User: How can a nanobody grip a surface where hydrophobic side chains lie among charged groups and exposed backbone? My target is an HMA domain-containing protein from Bacillaceae.

Target: MEQQDVIKIHGPLSQKDTDEIVRSLNGVWGVLKADVNQESGEARIGYDKNAASIQDFQQAIRDSGYDIETDNQNLPGK

Starting nanobody: EVQLVESGGGVVQPGGSLRLSCAASGFTVSDYNMYWYRQAAGIERELIASITVDGRTRYVDSVKGRFTISRDNSENTMYLQMNSLRAEDTGLYYCAKQATPEEILRSSDPHGFLVWGQGTLVTVSS

In silico complex, binder last:
């Protein structure tokens, strides 16, 4: 039922950015806990896996205007 | 001590209504995201309604338009108004609170993000 995942958000992130991301994640159906570490850019999300999937959280972060690791996998030269 | 006590369950005919209460002690209901779950026999608990600290409410599709989550801060109580009840709504209904870091550390429950009540039984039968 409950699951935790981490999404890496490309930074840098201000405190305002982290607050906005947490607010957006808390609005997703099935989210039970959301924290964003400003320094590492890691969003830690506890959720009900029967109500939500990691793609729902990724989309909420993208809709807020932030770039995530899944969007930039294997970017060795950029 | 943090405690959640559900009440208001019972036997009701299809089409009927019930109001469930979740009386809280040891915390203020408006300080945390709060949830209603239900569990039918042989099935994992299902999230059916939530209310955020800022008052946003959400529902699973199968109960939208029939169930309403609310809270009364003066009574420190969360409610679930259930209308147009159906046989498939039969089950054990739990309220839950978003856990604090301390509650997570103390939990022996595999559902470590929530603090649970004991449940109240709702039976919808003709």

Reply: It has to cover the greasy patches while giving partners to the polar groups it buries. Here that means target Met1, Trp29 and Leu32, alongside Glu2, Arg23 and Lys33. Every structure and binding effect described here is computed, not measured. Numbering is sequential along each chain rather than by an antibody scheme, and each candidate is compared with the reference, the best design so far.

User: What does Q98D do to target engagement?

Reply: It probably weakens it greatly. Gln98, in the binder's CDR3 loop, hydrogen-bonds to the backbone of target Leu32. Aspartate leaves no reliable pose, perhaps because its charge is costly to bury there.

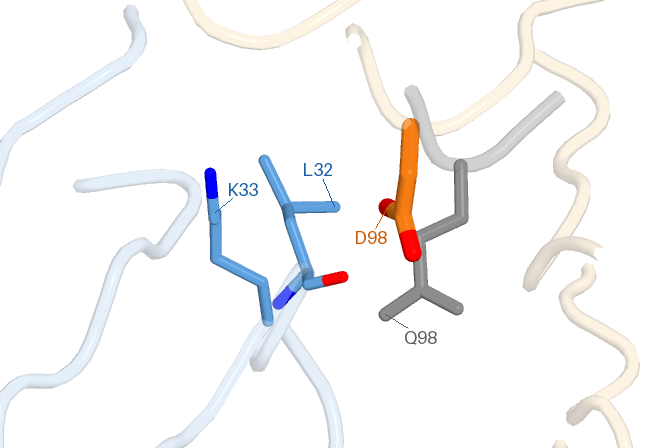
Q98D near target Leu32 and Lys33, with the old side chain gray, the new one orange and target residues blue. Dashes in these pictures mark polar contacts in a single prediction; only those that persist from model to model count as bonds in the text.

User: Gain, loss or no change from Y35I/S50I?

Reply: Essentially no predicted change, so the reference stays. In CDR1, Ile35 still lies against target Leu32 but lacks tyrosine's hydrogen bond to the Val31 backbone. In CDR2, Ile50 rests on target Trp29, which serine only grazed. Other contacts shift too, and the gains may offset the losses.

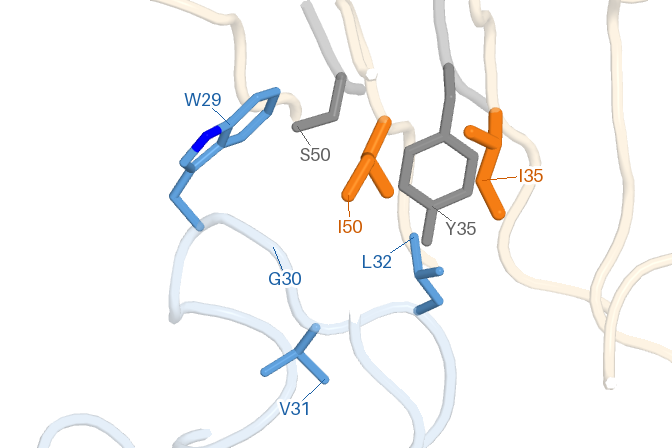
Y35I/S50I beside target Trp29, Gly30, Val31 and Leu32.

User: Is binding lost with N33Q?

Reply: No, a large gain is predicted, and this becomes the reference. Asn33 in CDR1 hardly reaches target Asn26, whereas glutamine hydrogen-bonds to its backbone. The extra methylene plausibly brings the amide within range.

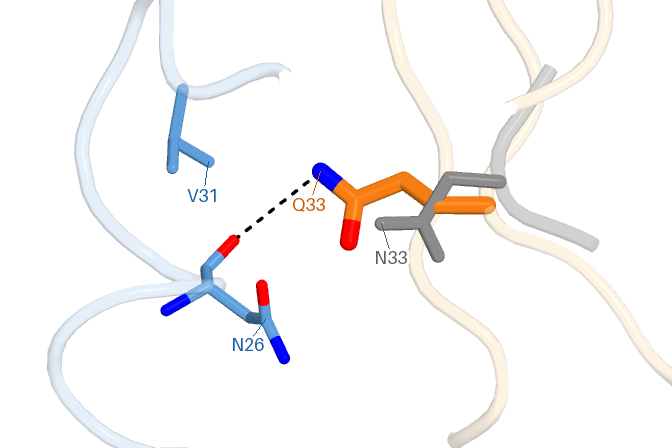
N33Q beside target Asn26 and Val31.

User: Is Y35G/R56E predicted to be the better binder?

Reply: No, far worse, with no dependable pose. Glycine removes the binder ring that covers target Leu32. In the reference, CDR2's Arg56 lies along target Arg23 and hydrogen-bonds to its backbone, which glutamate's side chain cannot readily mimic despite its attractive charge. Either swap could be responsible.

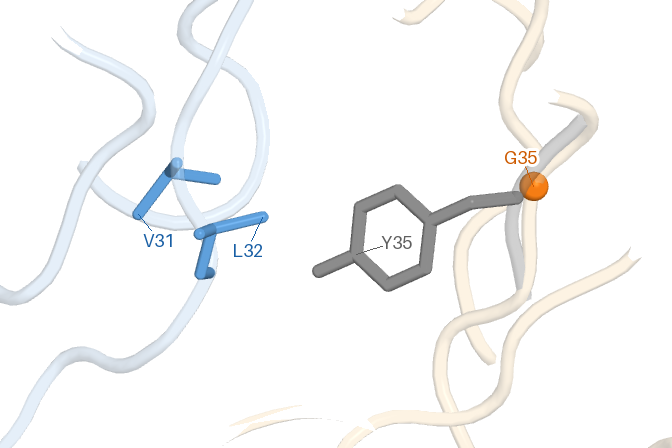
Y35G near target Val31 and Leu32, with the variant laid onto the earlier design's pose.

User: Predict the consequence of L114P.

Reply: Probably much weaker engagement. Leu114 in CDR3 sits against target Leu32, and proline yields no trustworthy complex. Its ring may both shorten the hydrophobic reach and distort the loop.

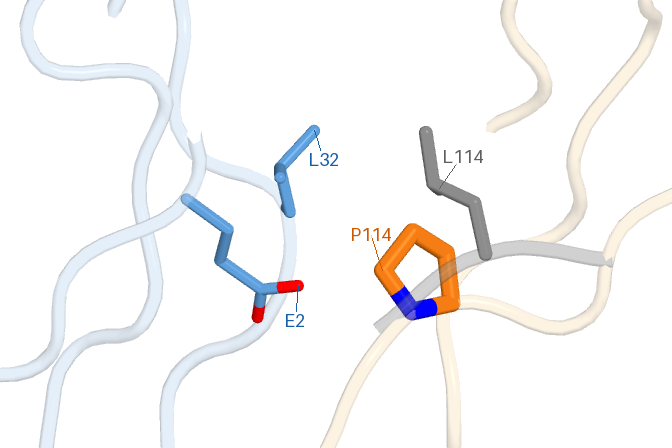
L114P near target Glu2 and Leu32.

User: Does Y35F/R56M bring a gain, a loss or neither?

Reply: A large predicted loss. Binder Phe35 keeps contact with target Leu32 but has no hydroxyl for the Val31 backbone. Binder Met56 leaves target Arg23 for Gly27. Losing these backbone bonds together may be the cost, though the effects cannot be separated.

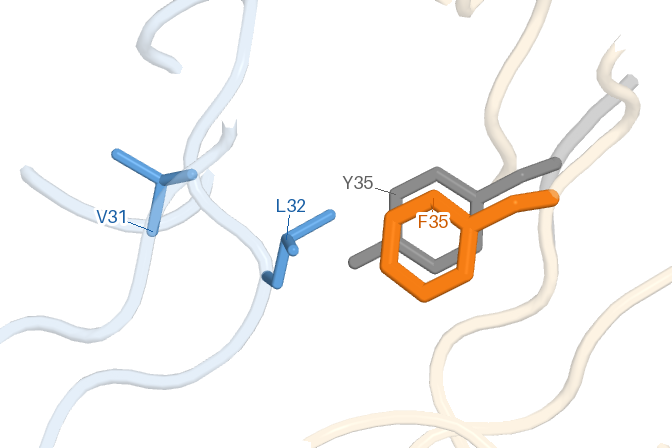
Y35F beside target Val31 and Leu32.

User: Is binding lost with Y59E/L114I?

Reply: Yes, predicted binding declines sharply. CDR2 position 59 only skims target Trp29 before and after, and binder Ile114 still meets target Leu32. The contacts don't explain this drop.

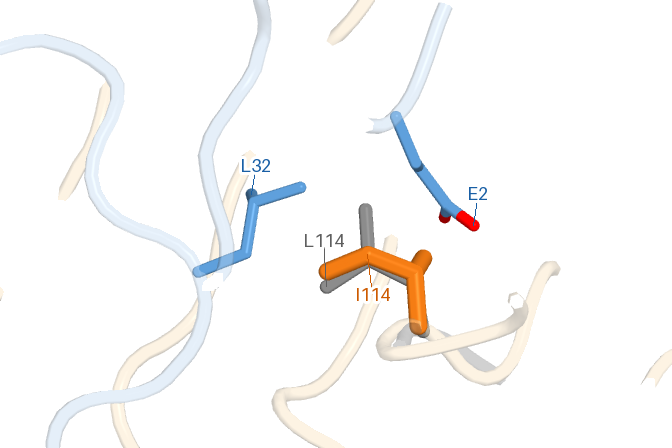
L114I near target Glu2 and Leu32.

User: Is D54Y/Q98Y expected to bind better?

Reply: No, it is predicted far worse, and no pose is convincing. CDR2's Asp54 merely brushes target Arg23, while binder Gln98 reaches the backbone of target Leu32. A rigid ring at 98 might crowd the interface, but neither swap is isolated.

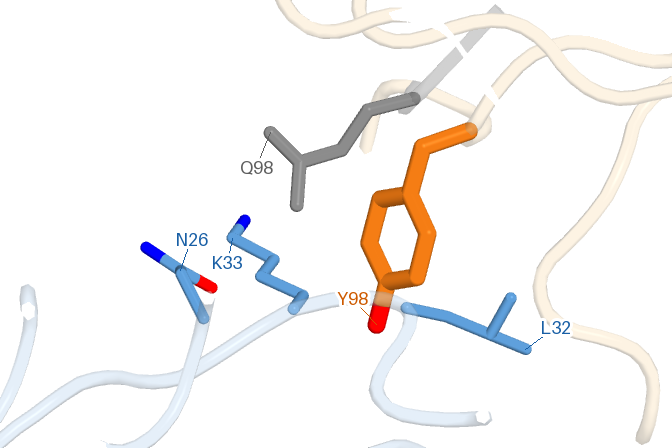
Q98Y near target Asn26, Leu32 and Lys33.

User: How does R56E/L114M affect engagement?

Reply: It is probably much weaker. The swaps replace the binder side chains resting on target Arg23 and Leu32, and the complex becomes uncertain. Methionine is still hydrophobic but more flexible than leucine; its share of the damage is unknown.

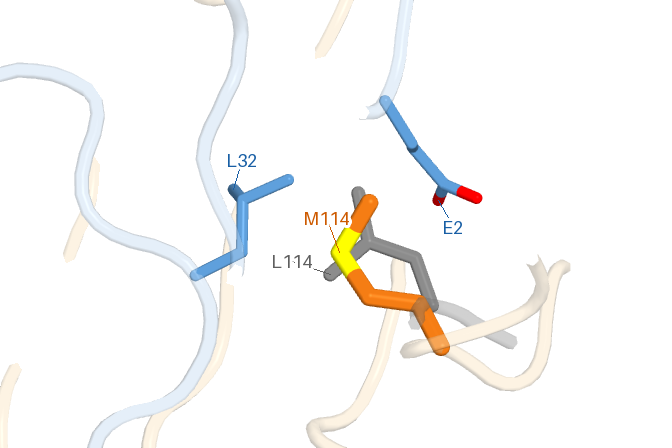
L114M near target Glu2 and Leu32.

User: Gain, loss or no change from D54N/F113V?

Reply: A large loss is predicted. CDR3's Phe113 nestles among target Glu2, Gln4, Leu32, Lys33 and Gly46. Valine keeps most of these but loses Lys33, while binder Asn54 has no lasting contact. New hydrogen bonds from the CDR3 backbone don't compensate, suggesting that filling this space matters.

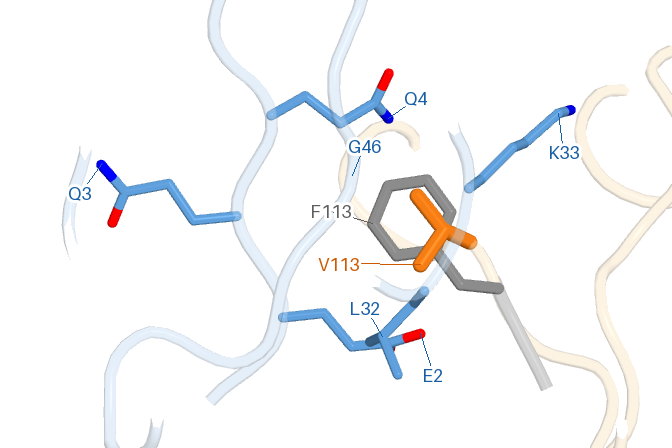
F113V among target Glu2, Gln4, Leu32, Lys33 and Gly46.

User: Is binding lost with D54N/R56G?

Reply: Yes, modelled binding falls steeply. Binder position 54 stays marginal, but Gly56 gives up both the packing and the backbone bond with target Arg23. That makes the missing arginine the likelier cause.

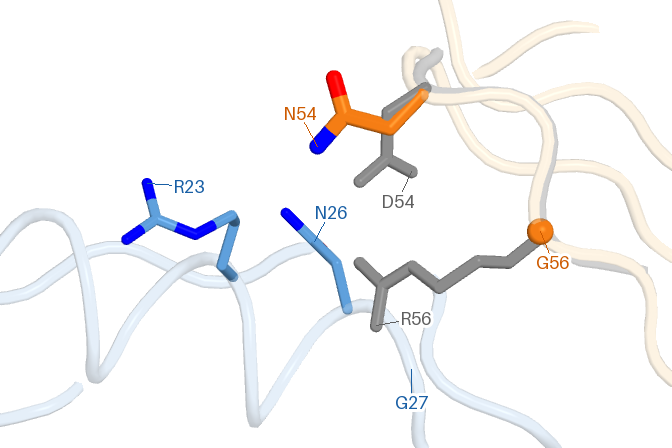
D54N/R56G near target Arg23, Asn26 and Gly27.

User: Is Q33F/R56A the better binder in the predictions?

Reply: No, predicted worse. Binder Phe33 leans on target Asn26 without glutamine's hydrogen bond, and Ala56 loses hold of target Arg23. The decline is milder than with other Arg56 replacements, possibly cushioned by the new ring or by a new bond from the binder's Phe113 backbone to target Glu2.

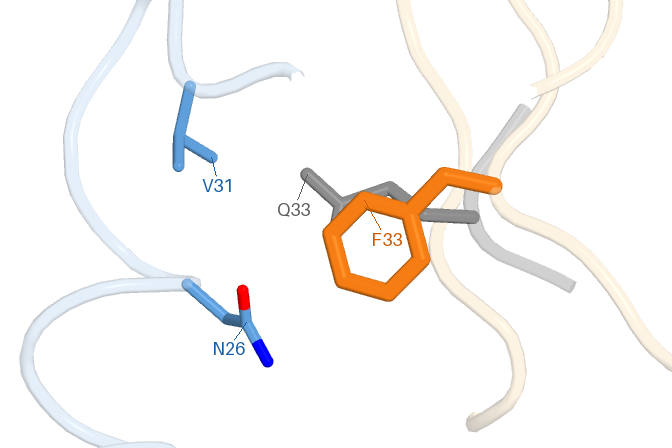
Q33F beside target Asn26 and Val31.

User: Predict the consequence of P101W/H111N.

Reply: Probably stronger engagement, and both CDR3 swaps enter the reference. Pro101 has no regular partner, whereas tryptophan lies against target Asp35 and hydrogen-bonds to it. Binder Asn111 settles against target Glu2, which histidine only grazed, and the binder's Ala99 backbone gains a bond to target Lys33. An indole offering both surface and a donor could explain the gain, but either swap may contribute.

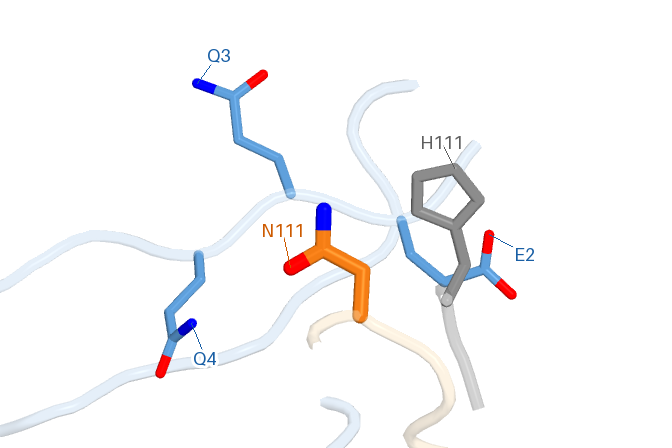
H111N beside target Glu2, Gln3 and Gln4.

User: Gain, loss or no change from R58N/Q98M?

Reply: A predicted gain, making this the reference. In CDR2, Asn58 preserves arginine's bond to the target Gly27 backbone and its contact with Trp29, using a shorter, neutral side chain. Binder Met98 gives up the bond to target Leu32 but still lies against Leu32 and Lys33. Methionine may suit their nonpolar carbons better, though no added contact accounts for the improvement.

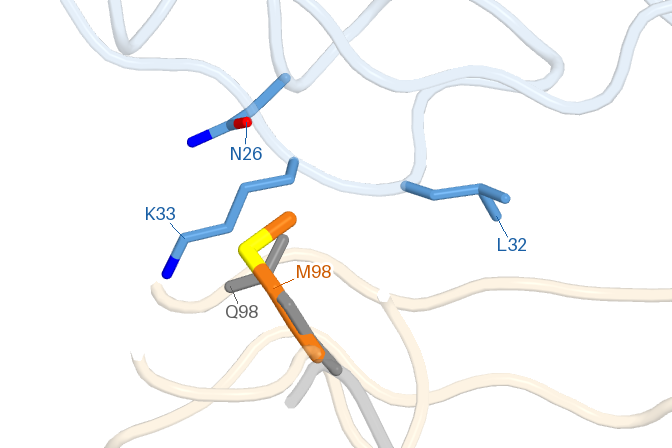
Q98M near target Asn26, Leu32 and Lys33.

User: Is binding lost with M98Q/F113E?

Reply: Yes, a steep decline is expected. Binder Gln98 regains its bond to target Leu32 but loses Lys33. Binder Glu113 hydrogen-bonds to target Gln4 and, through its backbone, to Glu2, but leaves Gly46. Putting an acid in place of a ring beside target Glu2 probably outweighs the added bonds.

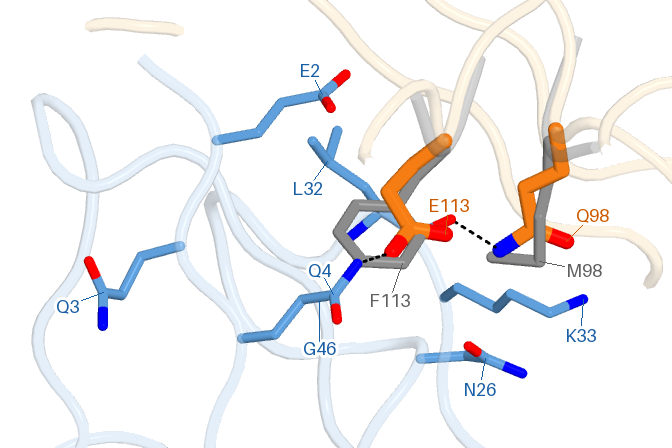
M98Q/F113E near target Glu2, Gln4, Leu32, Lys33 and Gly46.

User: Is R56E/F113T predicted to bind better?

Reply: No, far worse. Binder Glu56 finds no stable contact, even with positive Arg23 on the target. Binder Thr113 gains a backbone bond to target Glu2, but of phenylalanine's packing partners it keeps only Gly46. Both losses plausibly matter.

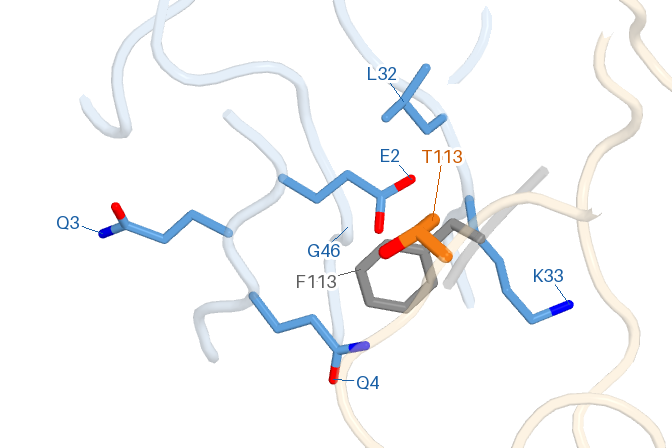
F113T among target Glu2, Gln4, Leu32, Lys33 and Gly46.

User: Which design is best overall?

Reply: The one carrying N33Q/R58N/Q98M/P101W/H111N. It is predicted to bind far better than the start, with a confidently modelled interface.

Its sequence: EVQLVESGGGVVQPGGSLRLSCAASGFTVSDYQMYWYRQAAGIERELIASITVDGRTNYVDSVKGRFTISRDNSENTMYLQMNSLRAEDTGLYYCAKMATWEEILRSSDPNGFLVWGQGTLVTVSS

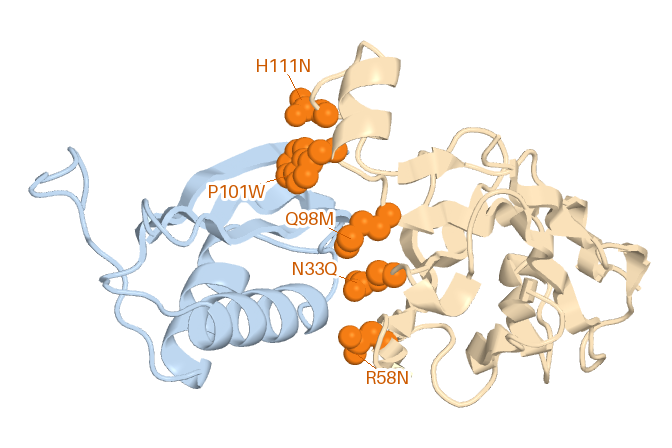
The final complex, with the target pale blue, the binder pale orange and side chains that differ from the start as orange spheres.

User: What does this target want from a binder?

Reply: The predictions favor hydrophobic cover around target Leu32, supplied by binder Tyr35, Met98, Phe113 and Leu114. Binder Trp101 extends that cover across target Lys33, Asp35 and Arg44 in the final design. The framework contributes too, although no candidate tests it: Tyr37 and Trp116 meet target Met1, while Leu47 and Val60 meet target Trp29.

Around this core, they favor side chains able to donate hydrogen bonds to the target's backbone: binder Gln33 to Asn26, Tyr35 to Val31, Arg56 to Arg23 and Asn58 to Gly27. The Tyr35 bond looks dispensable in at least one setting, Y35I/S50I.

On the binder, they argue most directly against aspartate at 98 and proline at 114. Every candidate that replaces Arg56 or Phe113 also fares worse, though always with a second swap present. In particular, they give no support to placing an acid at 56 just because the target has an arginine nearby.